The target was a bacterial DUF4286 family protein.

Target sequence: MIRYEILLPLFYNDGRRIKEEKLTETDHELVAQFGATSTDAIIVKGHWIYQSTLYEDKLVRVRIDTEDTPSNLEFIRNYKEILKERFQQLDIWITAQQIEVI

Starting minibinder sequence: NLLKKIDNLRARAQRYATEAVAKELDGLFKKAQVAAKNKDYTGIFSYLFSIMMLLLMGAGEEKDKKQIANYQDLLDKTKAVIADAFAEIKRQAQ

The predicted pose of the binder on its target:
């Protein structure tokens, strides 16, 4: 199985709150596509993501555990472009990790 | 009982919430209460998820560690009620 983790902002770059409906819409769409999500309520204050880029963003993490198929990966890549527009971001951080469910 | 749990969450939110999110949060709790009275479990889930997002935003705007902890506590309790609502949706799908 593969775990996709999507980091979504709570605030626009100018500090204004993003309308919560945009986050709710995103969760509903991912549930419809993958059957379930796990959304972690994390305020990330500080750094990262990965290796090197320092971010001081406040983020929500949406987790999707699904089959590692080319069609799921293609959906995620296309969905990334939708999220960039919805959240007015130049990029949306998405990671993929192989997992084993016991 | 989901309605009673939502009532308790709303009362707790009224004690904790700062002006930044208070009106929007209370409005969403009202909608969640109506959904619970109507046994609209999908609606309950949607409103509680939106409440969770607003609580995250409230905690994110807050600088007082005690108030951040109050938002985190309310968030944890809201997640528990979301889990109950989701379990009910699954039962109805059987």

Every structure and every effect on binding described here was computed by a predictive model, and none was measured.

The first variant, p.Met57Val, changed a methionine in binder helix 3 that lay against target Leu10, Arg17 and Glu20. It underperformed the starting design in silico and was dropped. No reliable bound structure emerged, but a short, branched valine probably could not span the surface that methionine had covered.

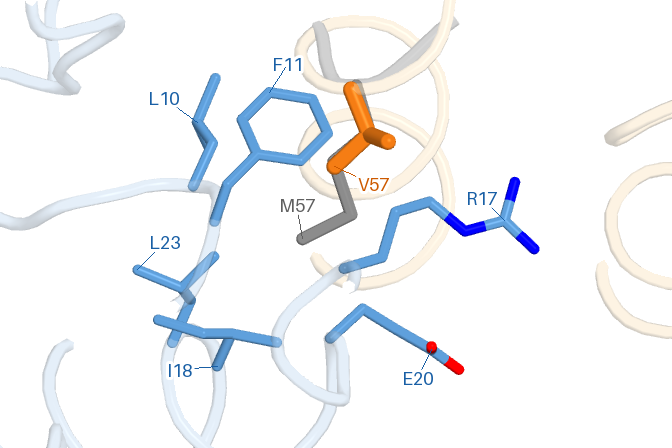
Binder p.Met57Val is overlaid on the earlier pose near target Leu10, Arg17 and Glu20, with the old side chain gray, the new one orange and target residues blue. In every panel, a dashed line is a polar contact in that particular model; the text goes by what most predictions agree on, which may be fewer bonds.

In p.Ser50Asn, a longer amide replaced the helix 3 serine that hydrogen-bonded to target Thr24. Predicted affinity was lower, and the serine stayed. The model could not place this binder with confidence; in these surroundings, the extra length may have been hard to fit against the target helix.

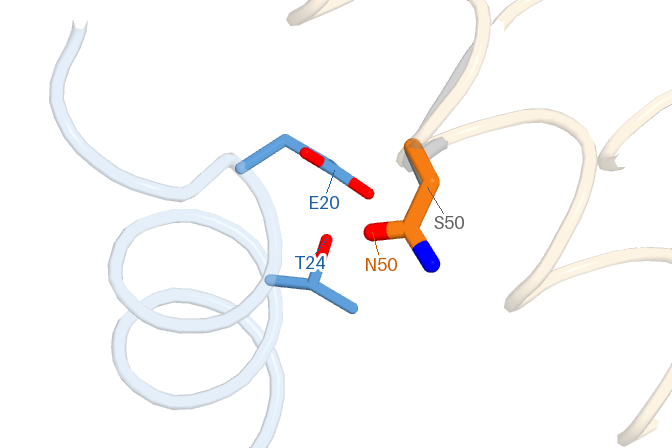
Binder p.Ser50Asn is laid onto the earlier pose beside target Glu20 and Thr24.

The variant p.Glu24Thr + p.Lys79Gly removed two charges. Binder Glu24, in helix 2, formed a salt bridge with target Arg17 while sitting near the like-charged target Glu20, and Lys79 in helix 4 had no consistent partner. The calculation disfavored the pair and left its binding mode uncertain. Losing the salt bridge or loosening a helix with glycine could each have been responsible.

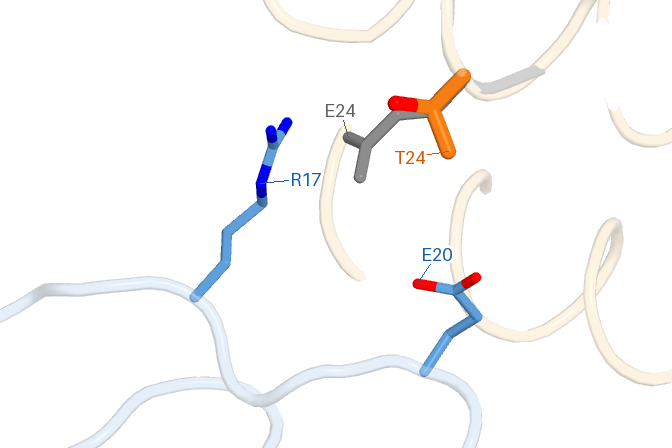
Binder p.Glu24Thr is superimposed on the earlier pose with target Arg17 and Glu20.

The mutation p.Glu61Arg reversed the charge of a helix 3 glutamate that rested on target Phe11 and Arg17 and formed a salt bridge with the latter. This variant underperformed in silico. Its contacts could not be assigned, although replacing an attraction to Arg17 with a repulsion was a likely cause.

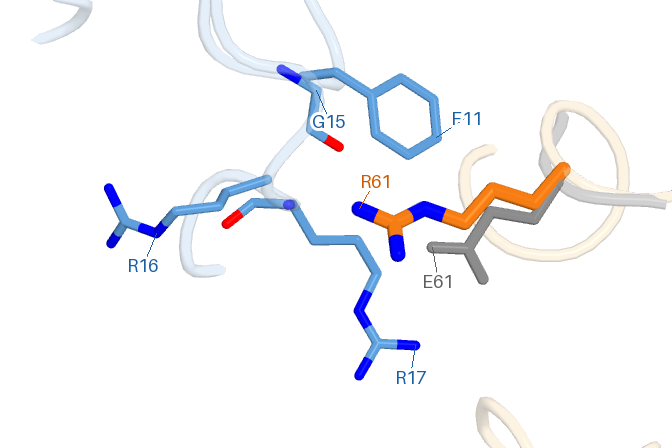
Binder p.Glu61Arg is overlaid on the earlier pose near target Phe11 and Arg17.

Next, p.Met53Ala + p.Lys65Glu shortened a helix 3 methionine that touched target Leu23 and reversed a helix 4 charge with no regular target contact. Predicted affinity fell, and no dependable complex was obtained. Alanine may have left a hydrophobic gap over Leu23, but the two mutations were not tested separately.

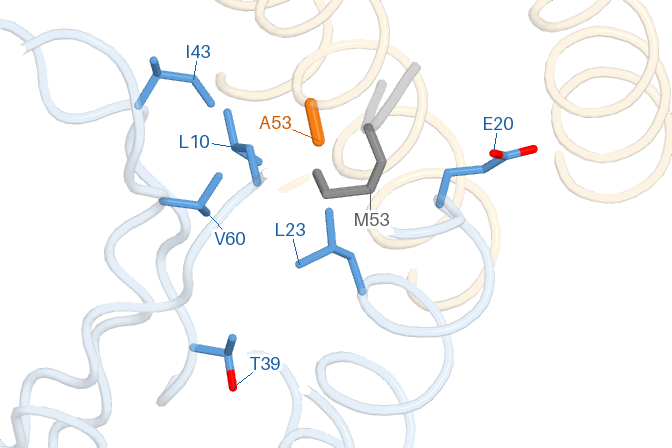
Binder p.Met53Ala is shown with target Leu10, Leu23, Ile43 and Val60.

The variant p.Met57Lys + p.Leu75Ala altered both the methionine covering target Leu10, Arg17 and Glu20 and a helix 4 leucine resting against target Ala41. It was disfavored by the calculation, with no trustworthy pose. Lysine would have brought a positive charge close to Arg17 and the nonpolar Leu10, a plausible penalty, though this comparison could not divide the effect between the mutations.

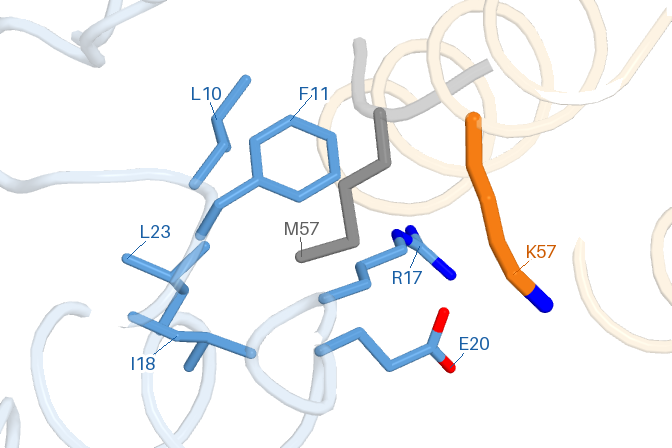
Binder p.Met57Lys appears among target Leu10, Phe11, Arg17 and Glu20.

In p.Met57Ile + p.Ala59Lys, the same methionine gave way to another hydrophobic residue, and a helix 3 alanine without a stable target contact became lysine. The result was lower predicted affinity and an unresolved binding mode. The added lysine may have contributed, but all three replacements of Met57 were consistent with a need for a long, flexible, uncharged side chain.

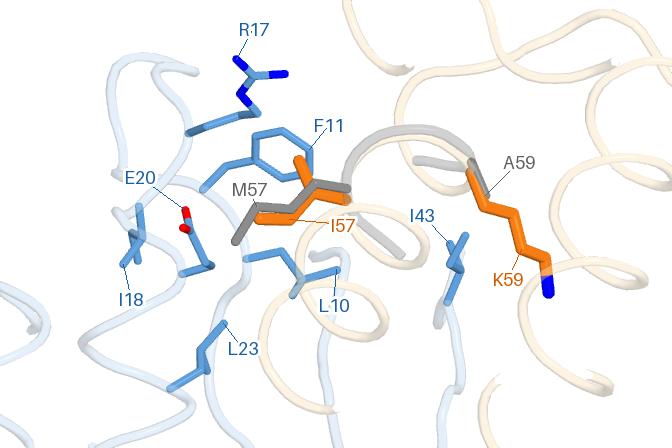
Binder p.Met57Ile + p.Ala59Lys is laid onto the earlier pose near target Leu10, Arg17, Glu20 and Ile43.

With p.Ser50Leu, the binder serine bonded to target Thr24 became bulky and nonpolar. The calculation disfavored it and did not settle on a complex. Leucine has no side-chain group to offer the threonine hydroxyl, and its size may also have crowded the site.

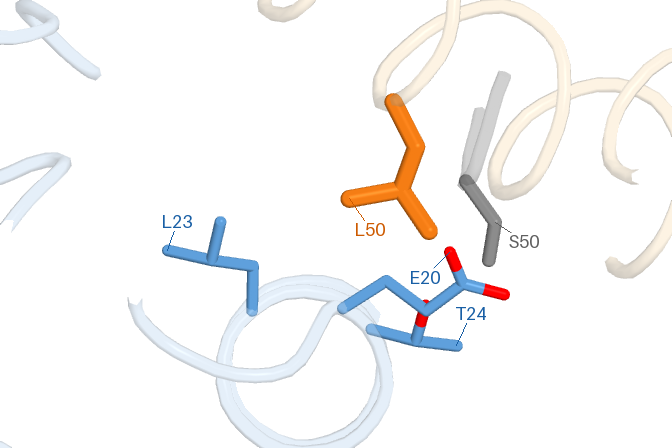
Binder p.Ser50Leu is shown beside target Glu20, Leu23 and Thr24.

Two helix 3 leucines changed in p.Leu54Lys + p.Leu56Tyr. Binder Leu54 only grazed target Glu20, whereas Leu56 sat against target Leu10 and Ala41. The variant underperformed in silico, and its placement was unreliable. Tyrosine may have been too large for the space between those target loops, and any attraction between the new lysine and Glu20 was apparently insufficient.

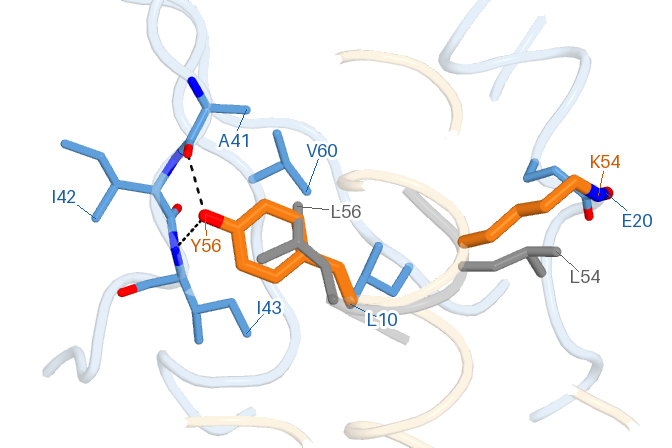
Binder p.Leu54Lys + p.Leu56Tyr is drawn with target Leu10, Glu20, Ala41 and Ile43.

The mutation p.Met52Ile affected a helix 3 residue that made no persistent contact with the target. Predicted affinity was lower, so the starting sequence remained the best design so far. There was no convincing pose, and the original contacts did not explain the loss.

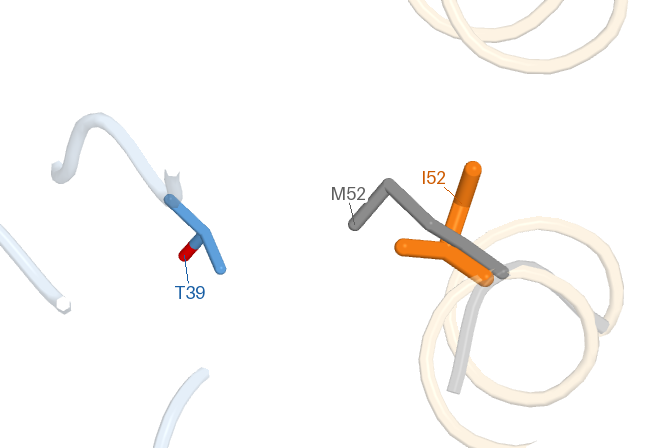
Binder p.Met52Ile is superimposed on the earlier pose near target Thr39.

In helix 2, p.Leu28His put a polar ring in place of a leucine that just reached target Glu20. It outperformed the starting design in silico and was carried forward. The histidine also touched Glu20 only lightly, but the close approach of like charges between binder Glu24 and target Glu20 disappeared. Relief of that repulsion, together with a more polar neighbor for the target carboxylate, may have accounted for the gain.

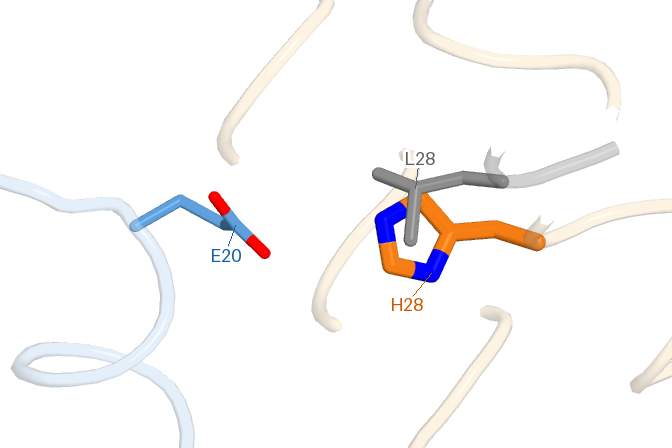
Binder p.Leu28His is shown next to target Glu20.

On that background, p.Leu75Ala was tried alone, trimming the helix 4 leucine that by then only brushed target Ala41. Predicted affinity was much higher, and this became the best design so far. Alanine itself remained marginal to the interface, but binder Met52 gained contacts with target Thr39 and Ala41, and binder Leu56 reached target Ile42. The smaller side chain probably let helix 3 settle closer to this loop. The result also pointed to p.Met57Lys as the liability in the earlier pairing, although the backgrounds differed.

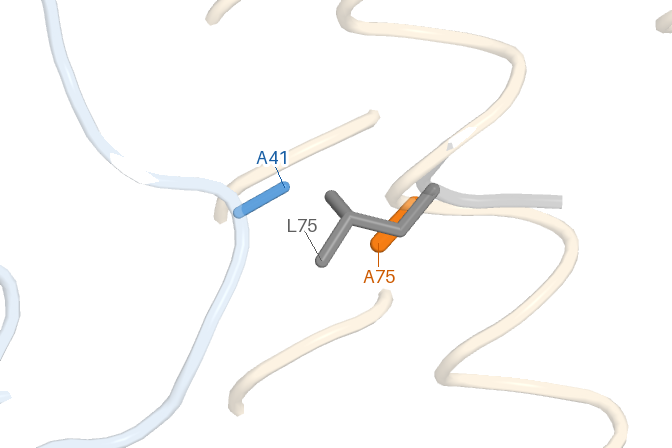
Binder p.Leu75Ala is shown opposite target Ala41.

The variant p.Glu24Asp + p.His28Asn shortened two polar residues in helix 2. Binder Glu24 held its salt bridge to target Arg17, and binder His28 now hydrogen-bonded to target Glu20. Predicted affinity was essentially unchanged, and neither mutation was kept. Aspartate preserved the salt bridge, while asparagine made only slight contact with Glu20, suggesting that the histidine's hydrogen bond was not essential.

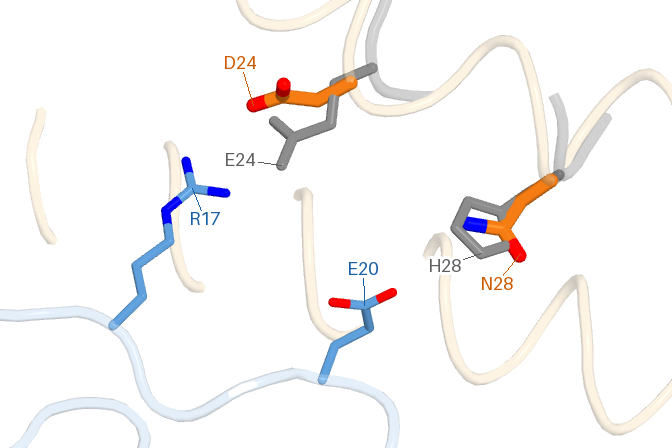
Binder p.Glu24Asp + p.His28Asn appears with target Arg17 and Glu20.

In p.Phe45Tyr + p.Ser50Asn, a helix 3 phenylalanine with no lasting target contact gained a hydroxyl, and the serine bonded to target Thr24 again became asparagine. The calculation favored the combination, and both mutations entered the best design so far. Binder Tyr45 lay against target Asp27 and hydrogen-bonded to it, while Asn50 kept the bond to Thr24 and added contact with target Glu20. In helix 4, binder Phe86 also met target Ala36. Since p.Ser50Asn alone had been disfavored, the tyrosine's new polar anchor was an attractive explanation. However, tyrosine was never tested alone, and the intervening mutations may have changed how asparagine fitted.

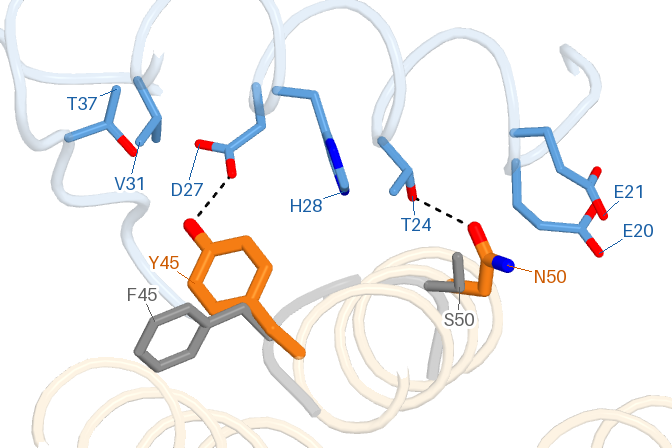
Binder p.Phe45Tyr + p.Ser50Asn is shown along target Glu20, Thr24, Asp27 and His28.

The mutation p.Glu61Trp placed a large aromatic ring where the binder glutamate contacted target Phe11 and paired with target Arg17. It underperformed by a wide margin in silico and was discarded. The model no longer gave a credible complex. Tryptophan could not supply the salt bridge, and its bulk probably made the fit against this loop harder still.

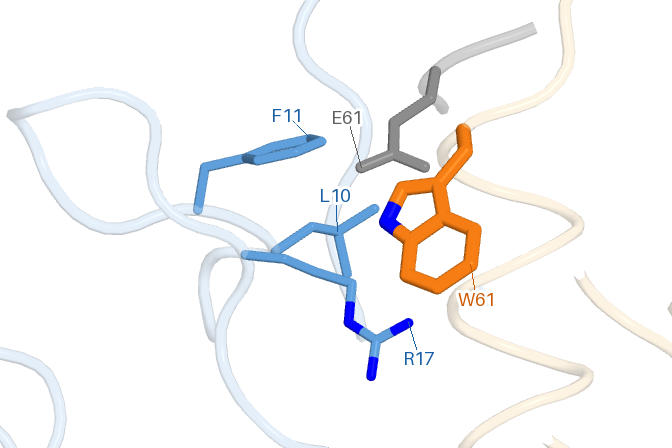
Binder p.Glu61Trp is drawn with target Leu10, Phe11 and Arg17.

With p.Ser46Ala, helix 3 lost a hydroxyl that hydrogen-bonded to the target's His28. The calculation had no clear preference, so serine was retained. Alanine lacked that bond and only skimmed target Thr24. The bond may have been worth little, or alanine's strong helical tendency may have offset its loss.

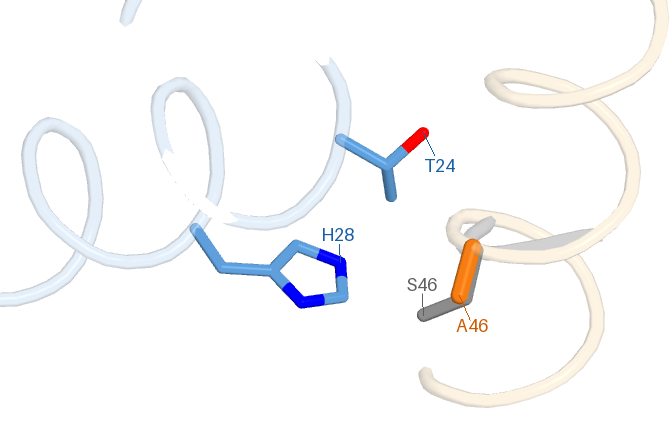
Binder p.Ser46Ala is shown near target Thr24 and His28.

In helix 4, p.Asp76Trp replaced an aspartate that made glancing contact with target Ala41. The variant performed about as well in silico as the best design so far and was not adopted. Despite its size, tryptophan hardly engaged Ala41 either, which suggested that this position offered little target surface to bury.

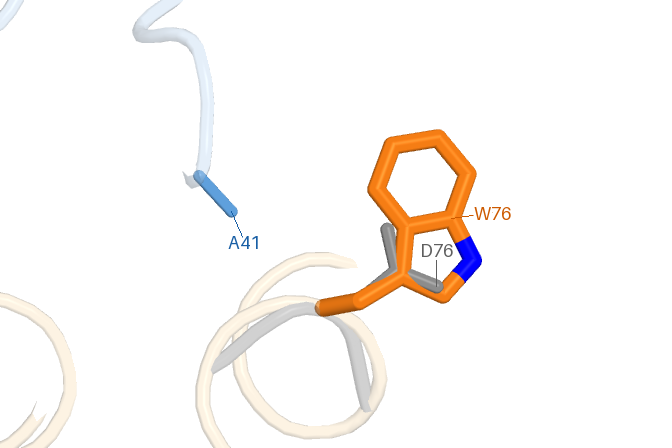
Binder p.Asp76Trp appears beside target Ala41.

The mutation p.Ser46Asn substituted an amide for the binder hydroxyl bonded to target His28. Predicted affinity stayed about level, and serine again remained. Asparagine leaned on target Thr24 and made no bond to the histidine. Together with the alanine variant, this implied that the site tolerated several small side chains.

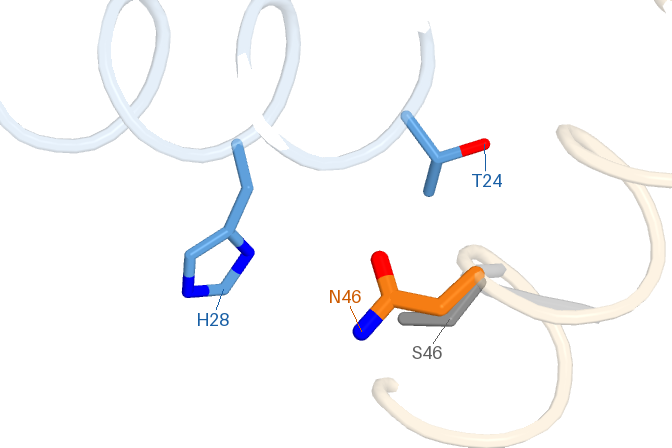
Binder p.Ser46Asn is drawn with target Thr24 and His28.

In p.Glu61Asn, a shorter, neutral residue replaced the binder glutamate that touched target Phe11 and formed a salt bridge with target Arg17. It was disfavored by the calculation and set aside. Asparagine still contacted Phe11 but lost Arg17, and binder Met57 also lost its contact with Phe11. All three substitutions at position 61 had removed the negative charge, making the salt bridge the likeliest common factor.

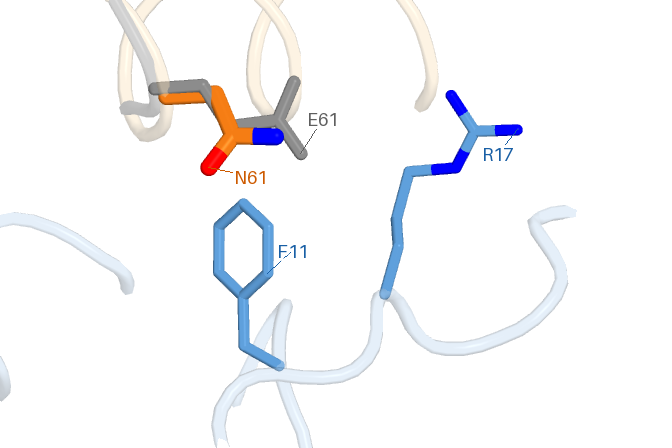
Binder p.Glu61Asn is shown against target Phe11 and Arg17.

The best design overall carried p.Leu28His + p.Phe45Tyr + p.Ser50Asn + p.Leu75Ala. Its predicted affinity was far higher than that of the starting design, and its interface was modelled with confidence.

Final sequence: NLLKKIDNLRARAQRYATEAVAKELDGHFKKAQVAAKNKDYTGIYSYLFNIMMLLLMGAGEEKDKKQIANYQDLADKTKAVIADAFAEIKRQAQ

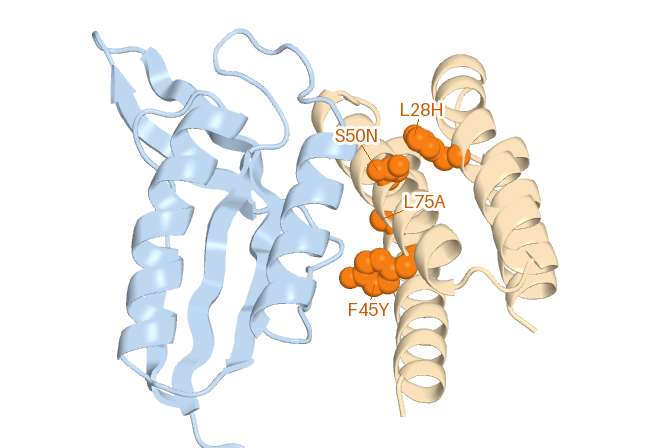
The whole final complex is shown with the target pale blue, the binder pale orange and the side chains that differ from the start as orange spheres.

Taken together, the predictions favored a binder with a hydrophobic center on helix 3. Binder Phe49 covered target Leu23, Thr24, Asp27 and Thr39, and binder Met53 met target Leu23 and Val60. Binder Met52 and Leu56 lined the target loop from Thr39 to Ile43, while the long, unbranched Met57 reached target Leu10, Phe11, Arg17 and Glu20. On helix 4, a small residue was preferred at position 75, apparently to leave room for close packing against that loop. Farther along, binder Lys79 paired with target Asp40 and bonded to the Thr39 backbone, and Phe86 covered target Val31 and Ala36, though neither was tested alone.

Around that center, the calculation favored complementary polar groups. Target Arg17 was best served by acidic residues, with glutamate at binder position 61 and either glutamate or aspartate at 24, and target Glu20 by a polar neighbor at binder position 28. Binder Tyr45 and Asn50, favored as a pair, supplied hydrogen bonds to target Asp27 and Thr24, and the backbone of binder Gly60 bonded to target Lys58. Binder positions 46 and 76 accepted the substitutions tried without predicted benefit.

The predictions argued most clearly against removing the charge at binder position 61, replacing Met57 with a short, branched residue, and placing leucine at 50 or isoleucine at 52. Evidence against neutralizing Glu24, truncating Met53, enlarging Leu56 or putting a charge at 57 came only from paired mutations. Such verdicts depended on context, since both p.Leu75Ala and p.Ser50Asn appeared in disfavored variants before becoming part of the best design.